Side-chain replacements in a nanobody against a YceI family protein

The site on this YceI family protein from Bacteroidota posed a mixed chemical problem: a binder had to cover aliphatic and aromatic side chains from helices, strands and loops while accommodating the polar groups and a lysine among them. All structures and effects described here came from computation, and none was measured experimentally.

Target sequence: MSAVCNFTIPFGGNADEVFTKAKNVVESQGGIFTGDAHSGNFTIEVFGNKIAGDYTMTGNDLTINITDKPFFVPCATIESMLKSKLA

Starting nanobody: EVQLVESGGGLVKPGGSLRLSCAASGFTFDDYTMAWFRQAPGKEREFVSAIGFLGLTQYADSVKGRFTISRDNAKNSLYLQMNSLRAEDTAVYYCAALQGNGGPYYTAETYDYWGQGTLVTVSS

Co-folded model of the target and the binder:
């Protein structure tokens, strides 16, 4: 499935900490998170709306490909939320 | 300890507007689905609106287009802007919080925390 959003979030410090934070965000919403500090994928359902994607971490960059989202959720909204949670 | 405190209720004429607020404390506000329910005299508590992760919203059909739910995560506050009010909107309005995977957002029984309610009366 092609990405409907693609963005890269630079991070300082430890990729393991970023992985843990990302996993916690997904699981706090009842989602499924699979992977490690290098790559993985996730799915969340909110009010019956699916948000799904995959990620890779290279150096100090987290690259996220959103493969499914509601049309009315802007990509920028997802990016801003992740930047906030992962800081 | 968890607290949800509603405010902003009052008496208003049909066609008028009110803005309800709910101040939250004691839990990680941004991780919860927040909702408004209402209960008219002699009726069961009914779903009004919810706002969840990524700002996603749901509205009961009876309020769609007239009510707007919003949240301010920095202030741990939930809001309900009620426009074009009608007599049938008269009720006690409750703020409620549901952990992300705790159940259906429209079912009162699934909500973990509740406020005391604020009365809205729409009358000529």

Numbering runs sequentially along each chain, without an antibody scheme. In the starting model, the binder's CDR2 residues F53, L54 and L56 covered a hydrophobic surface including target V46, I51, F72 and M81. Binder T33, A50, L56, Q58 and Y105 surrounded target F47, while D30 and D31 in CDR1 formed salt bridges with target K85. Each candidate was made from and compared with the baseline, the best design up to that point.

1. Q58L, in CDR2, left predicted binding about the same. Leucine rested against target F47 as glutamine had, and binder L56 picked up a contact with target N49 to no evident benefit. The baseline kept Q58.

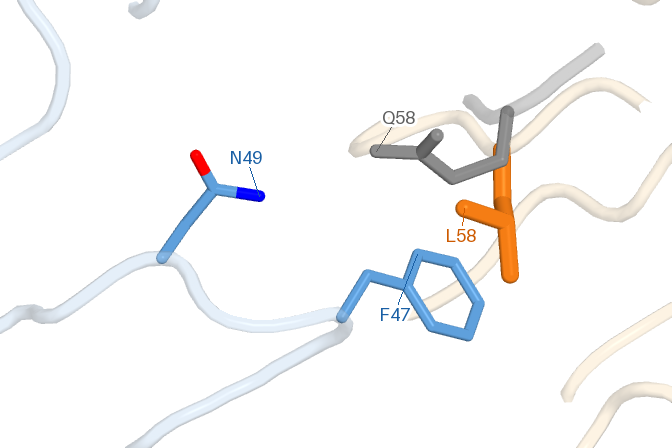
Q58L is shown with the old side chain in gray, the new one in orange, and target F47 and N49 in blue. Throughout, dashed lines are the polar contacts of just the one model drawn; the text goes by what most predictions agree on, which may be fewer bonds.

2. Y105M, in CDR3, gave a poorer predicted binder and was dropped. The tyrosine had lain against target F47, whereas the methionine variant could not be placed reliably. A flexible chain may be a poor substitute for a flat ring beside that phenylalanine.

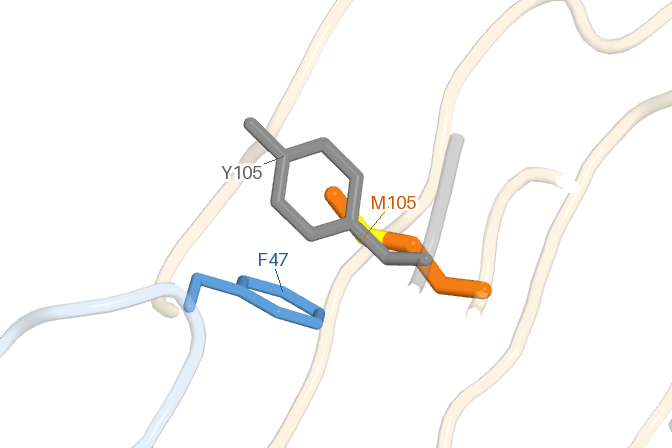
Y105M is shown beside target F47.

3. G100L, in CDR3, was predicted to diminish binding sharply. Glycine had only grazed target S28 and Q29, and with leucine no dependable complex emerged. There was probably too little room for a bulky side chain, and G100 stayed.

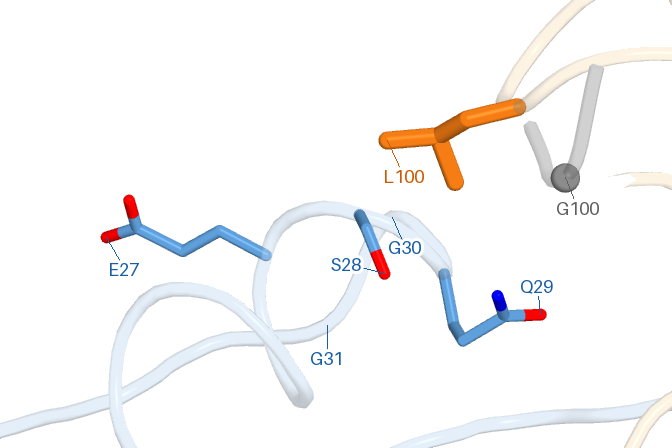
G100L is overlaid on the baseline pose near target S28, Q29 and G30.

4. L54R, in CDR2, was computed to be strongly unfavorable and was discarded. Leucine had nestled among target I51, I78 and M81; the arginine variant had no well-defined binding mode. The likely cost was forcing a long, charged side chain into nonpolar surroundings.

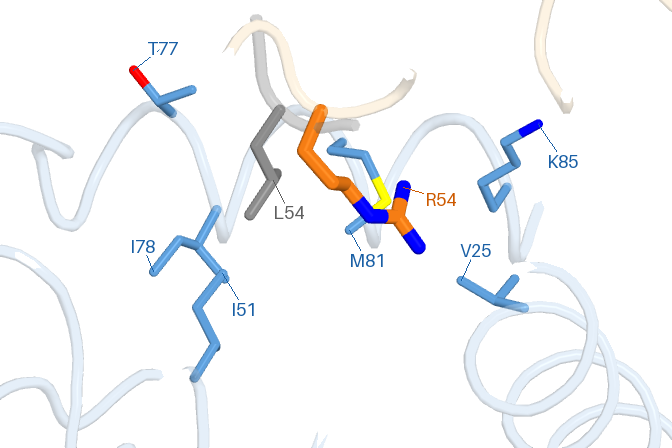
L54R is overlaid on the baseline pose near target I51, I78, M81 and K85.

5. L56I, in CDR2, made a better predicted binder and became the baseline. Isoleucine kept leucine's contacts with target V46, F72 and V73 but gave up F47. Branching closer to the backbone may suit this surface, although the contacts alone did not explain the gain.

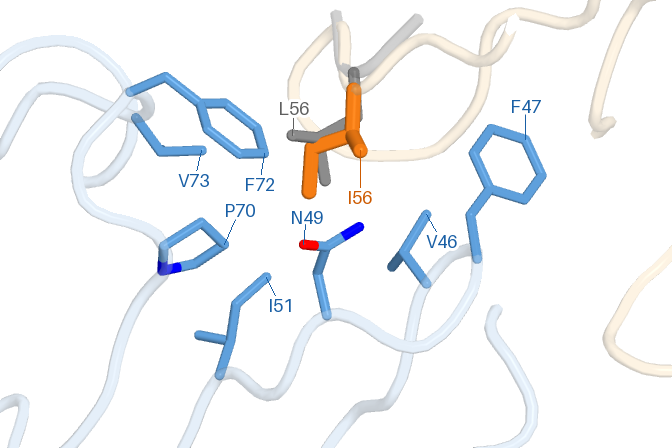
L56I is shown with target residues including V46, F47, F72 and V73.

6. N101G, in CDR3, was predicted to boost binding and was carried forward. Asparagine had made no consistent target contact, while glycine brushed target Q29 and G30, and binder I56 now reached target N49. Removing the side chain perhaps let the loop settle closer to the target.

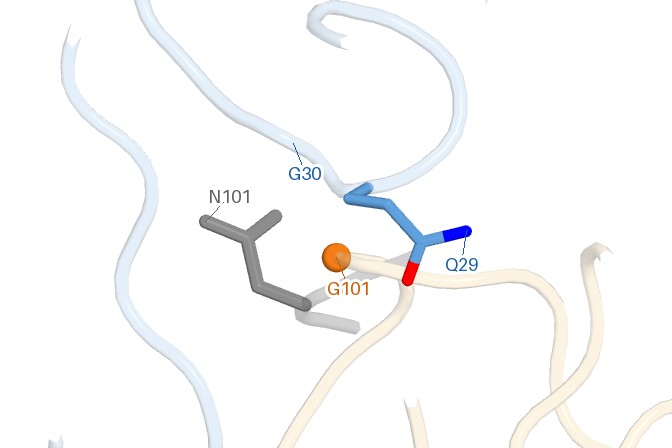
N101G is shown near target Q29 and G30.

7. D30H, in CDR1, was expected to hurt, so D30 remained. In this baseline the aspartate only skimmed target K85, and histidine made a hydrogen bond to it. However, binder D31 lost its backbone hydrogen bond to target Q29, and binder I56 lost target N49. Those losses, or the removal of negative charge near the lysine, may have outweighed the new bond.

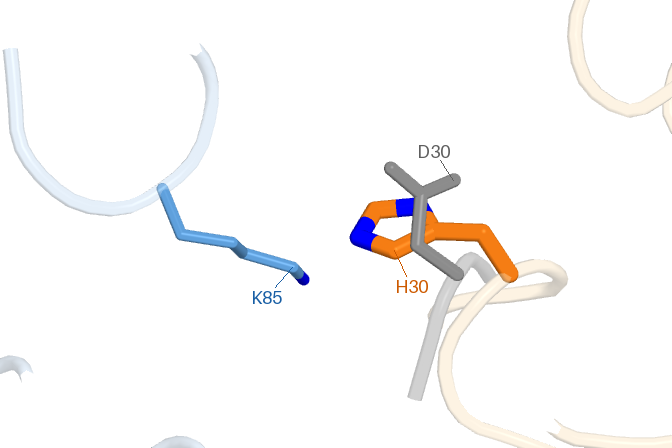
D30H is shown beside target K85.

8. G100A, in CDR3, was computed to be roughly neutral and was not kept. Where glycine had lightly touched target S28, Q29 and G30, alanine packed against Q29. Binder D31 lost its backbone hydrogen bond to that residue and binder F53 lost target V25, so gains and losses plausibly cancelled.

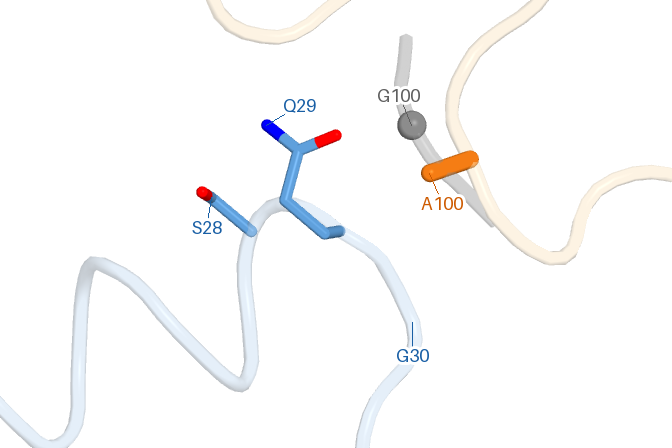
G100A is shown with target S28, Q29 and G30.

9. A50Y, in CDR2, produced a far poorer predicted binder and was set aside. Alanine had sat directly against target F47, and tyrosine left the arrangement of the complex uncertain. The large ring probably claimed space that F47 needed.

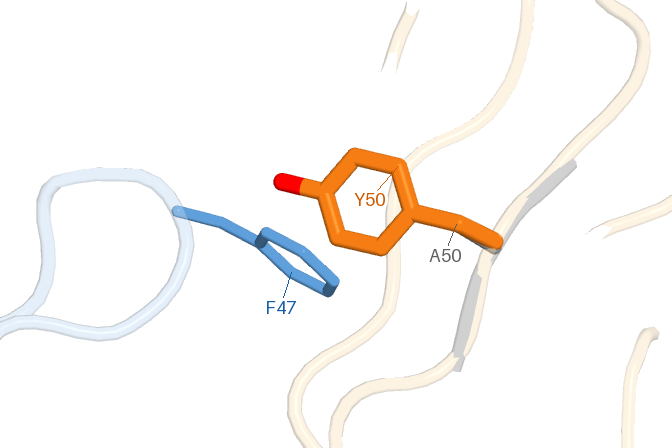
A50Y is overlaid on the baseline pose beside target F47.

10. Q58L, now on the baseline carrying I56 and G101, was computed to be unfavorable, and Q58 stayed. Both side chains touched target F47, so the contacts offered no explanation. The same replacement had been neutral in the starting design, suggesting some dependence on background.

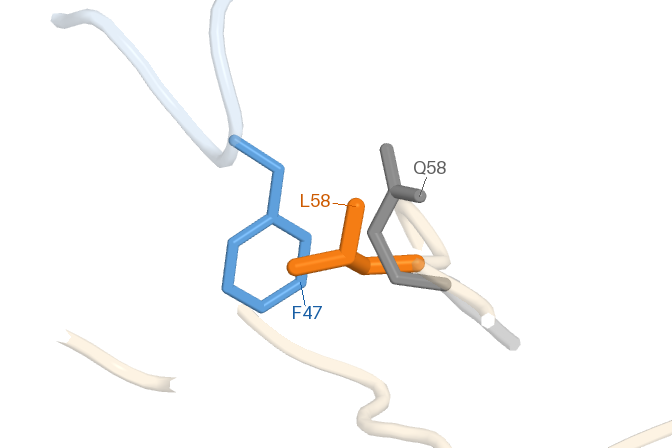
Q58L is shown beside target F47.

11. Y105F, in CDR3, made little difference to predicted binding, and the tyrosine was retained. Either ring packed against target F47. Taken with the methionine result, this suggested that the aromatic ring mattered and the hydroxyl added little.

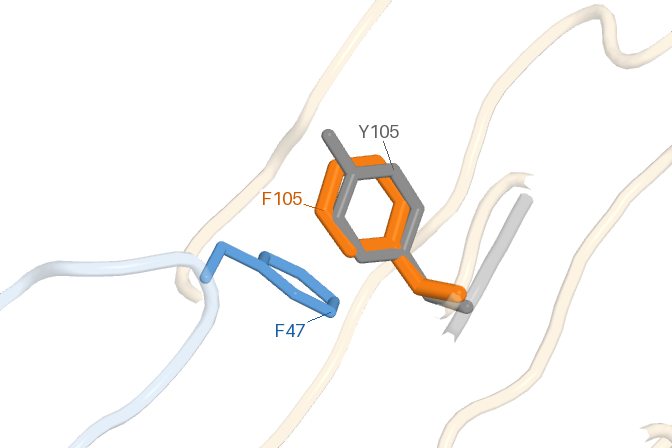
Y105F is shown with target F47.

12. F53I, in CDR2, was expected to hurt badly and was rejected. Phenylalanine had spanned target V25, Q29, I44, V46 and M81, whereas the isoleucine variant found no reliable placement. A shorter, branched side chain presumably could not bridge the helices and strand as the ring did.

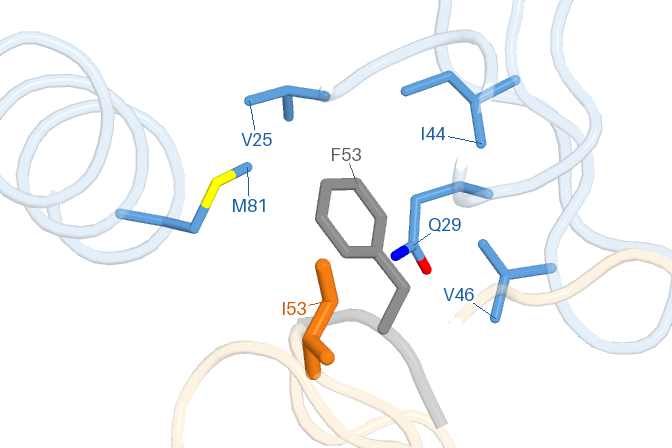
F53I is shown among target V25, Q29, I44, V46 and M81.

13. G52R, in CDR2, was predicted to diminish binding greatly, leaving the baseline unchanged. Glycine had been in marginal contact with target F47, and the arginine complex could not be modelled with confidence. Crowding was a likely cause, though the loop may also need glycine's backbone freedom.

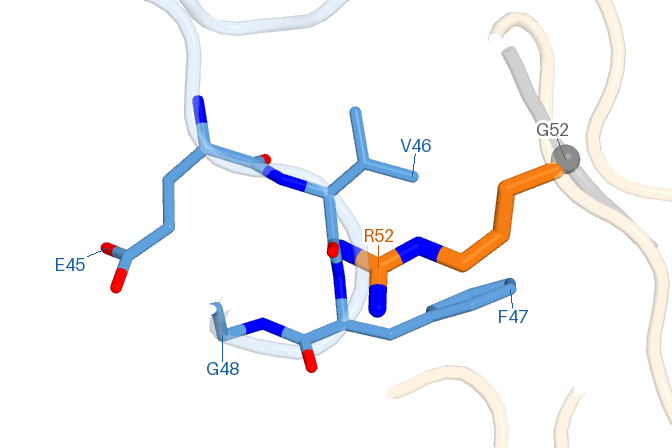
G52R is overlaid on the baseline pose near target E45, V46, F47 and G48.

14. Q58R, in CDR2, was expected neither to help nor to hurt appreciably and was not adopted. Arginine preserved the packing against target F47 and added a hydrogen bond to its backbone. The cost of desolvating and ordering arginine may have offset that bond.

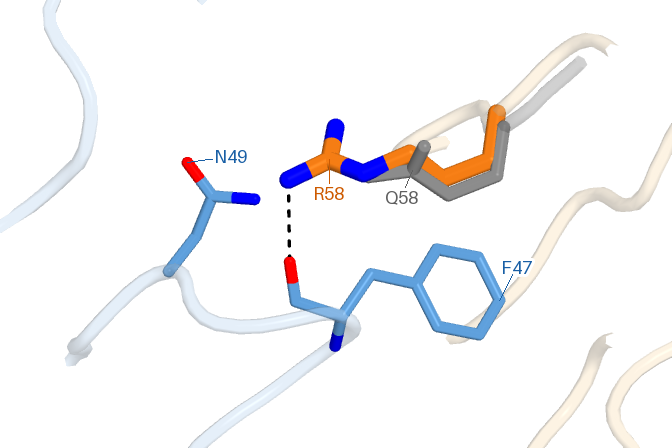
Q58R is shown with target F47 and N49.

15. G103S, in CDR3, was computed to be favorable and joined the baseline. Neither residue contacted the target persistently, but binder G101 gained a hydrogen bond from its backbone to that of target Q29. The benefit therefore seemed indirect, with serine perhaps steadying a useful loop conformation.

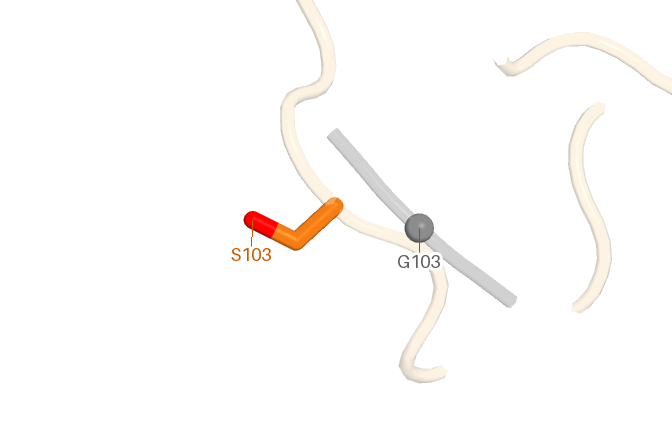
G103S is shown with no target residue close enough to be drawn.

16. G100A, this time alongside S103, left predicted binding essentially level, so glycine stayed. Alanine again turned a light touch into packing against target Q29. Binder D30 gained a backbone hydrogen bond to Q29, and binder D31 a hydrogen bond to target S28. In apparent exchange, binder D31 and G101 lost their backbone bonds to Q29, and D31 lost its salt bridge with target K85.

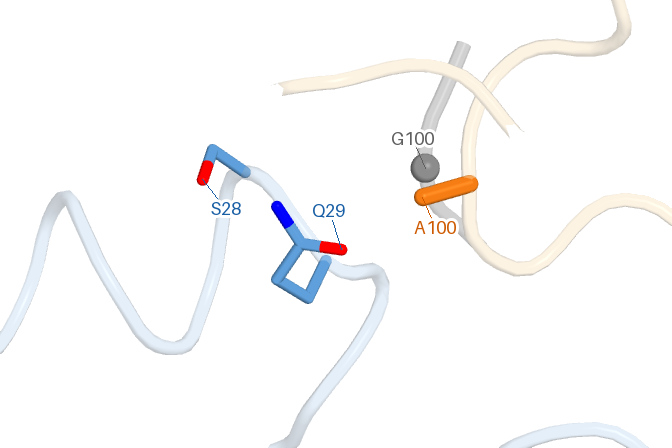
G100A is shown near target S28 and Q29.

17. D31T, in CDR1, yielded a much poorer predicted binder and was not retained. Threonine kept the backbone hydrogen bond to target Q29 but lost the salt bridge with K85 and the packing against S28. Further away, binder F53 lost target V46, binder L54 lost target V73, and binder G101 lost its bond to Q29. The aspartate may thus help seat all three loops, although the previous candidate had lost the salt bridge without a net penalty.

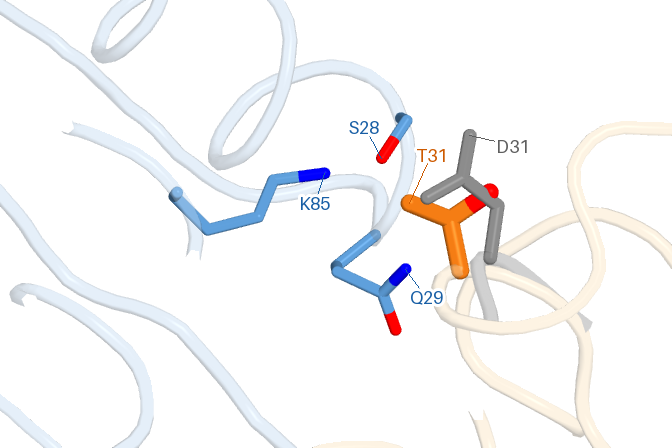
D31T is shown with target S28, Q29 and K85.

18. Q58Y, in CDR2, was predicted to diminish binding, and glutamine was kept. Tyrosine lay against target F47 just as glutamine had, so the contacts left the decline unexplained.

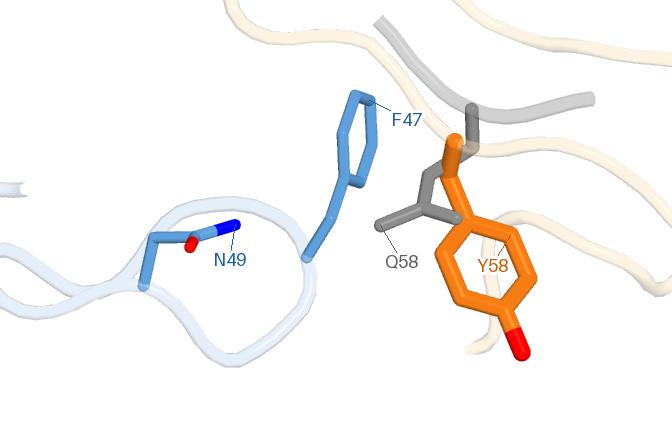
Q58Y is shown beside target F47 and N49.

The best design was candidate 15, which carried L56I, N101G and G103S. It was a far better predicted binder than the starting nanobody, and its interface was modelled with confidence.

Final sequence: EVQLVESGGGLVKPGGSLRLSCAASGFTFDDYTMAWFRQAPGKEREFVSAIGFLGITQYADSVKGRFTISRDNAKNSLYLQMNSLRAEDTAVYYCAALQGGGSPYYTAETYDYWGQGTLVTVSS

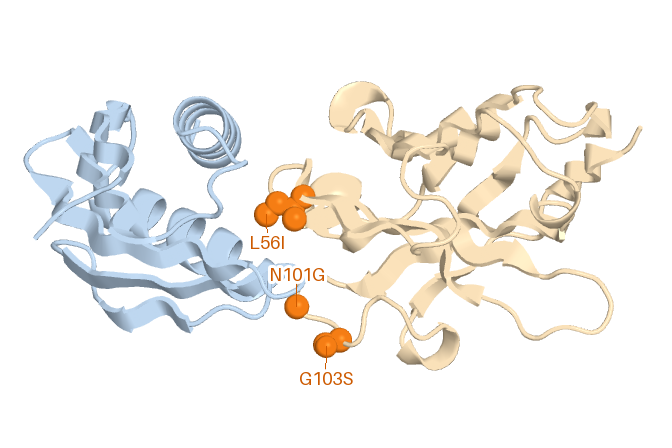
The final complex is shown with the target in pale blue, the binder in pale orange, and the side chains that differ from the start as orange spheres.

Against this target, the predictions favored a hydrophobic CDR2: an aromatic F53 reaching from target V25 to V46 and M81, a nonpolar L54 against target I51, V73, I78 and M81, and isoleucine over leucine at binder position 56. Target F47 was enclosed by binder T33, a small A50, Q58 and an aromatic ring at position 105. Nothing tried at binder position 58 improved on glutamine, although arginine matched it.

At the polar edge, the predictions favored aspartates at binder positions 30 and 31 facing target K85, with G101 bonding through its backbone to target Q29 and S103 apparently supporting that loop. Binder position 100 accepted glycine or alanine. The changes to avoid, on these predictions, were bulk at binder positions 50, 52 and 100, positive charge at 54, loss of the rings at 53 and 105, and loss of either aspartate, especially D31.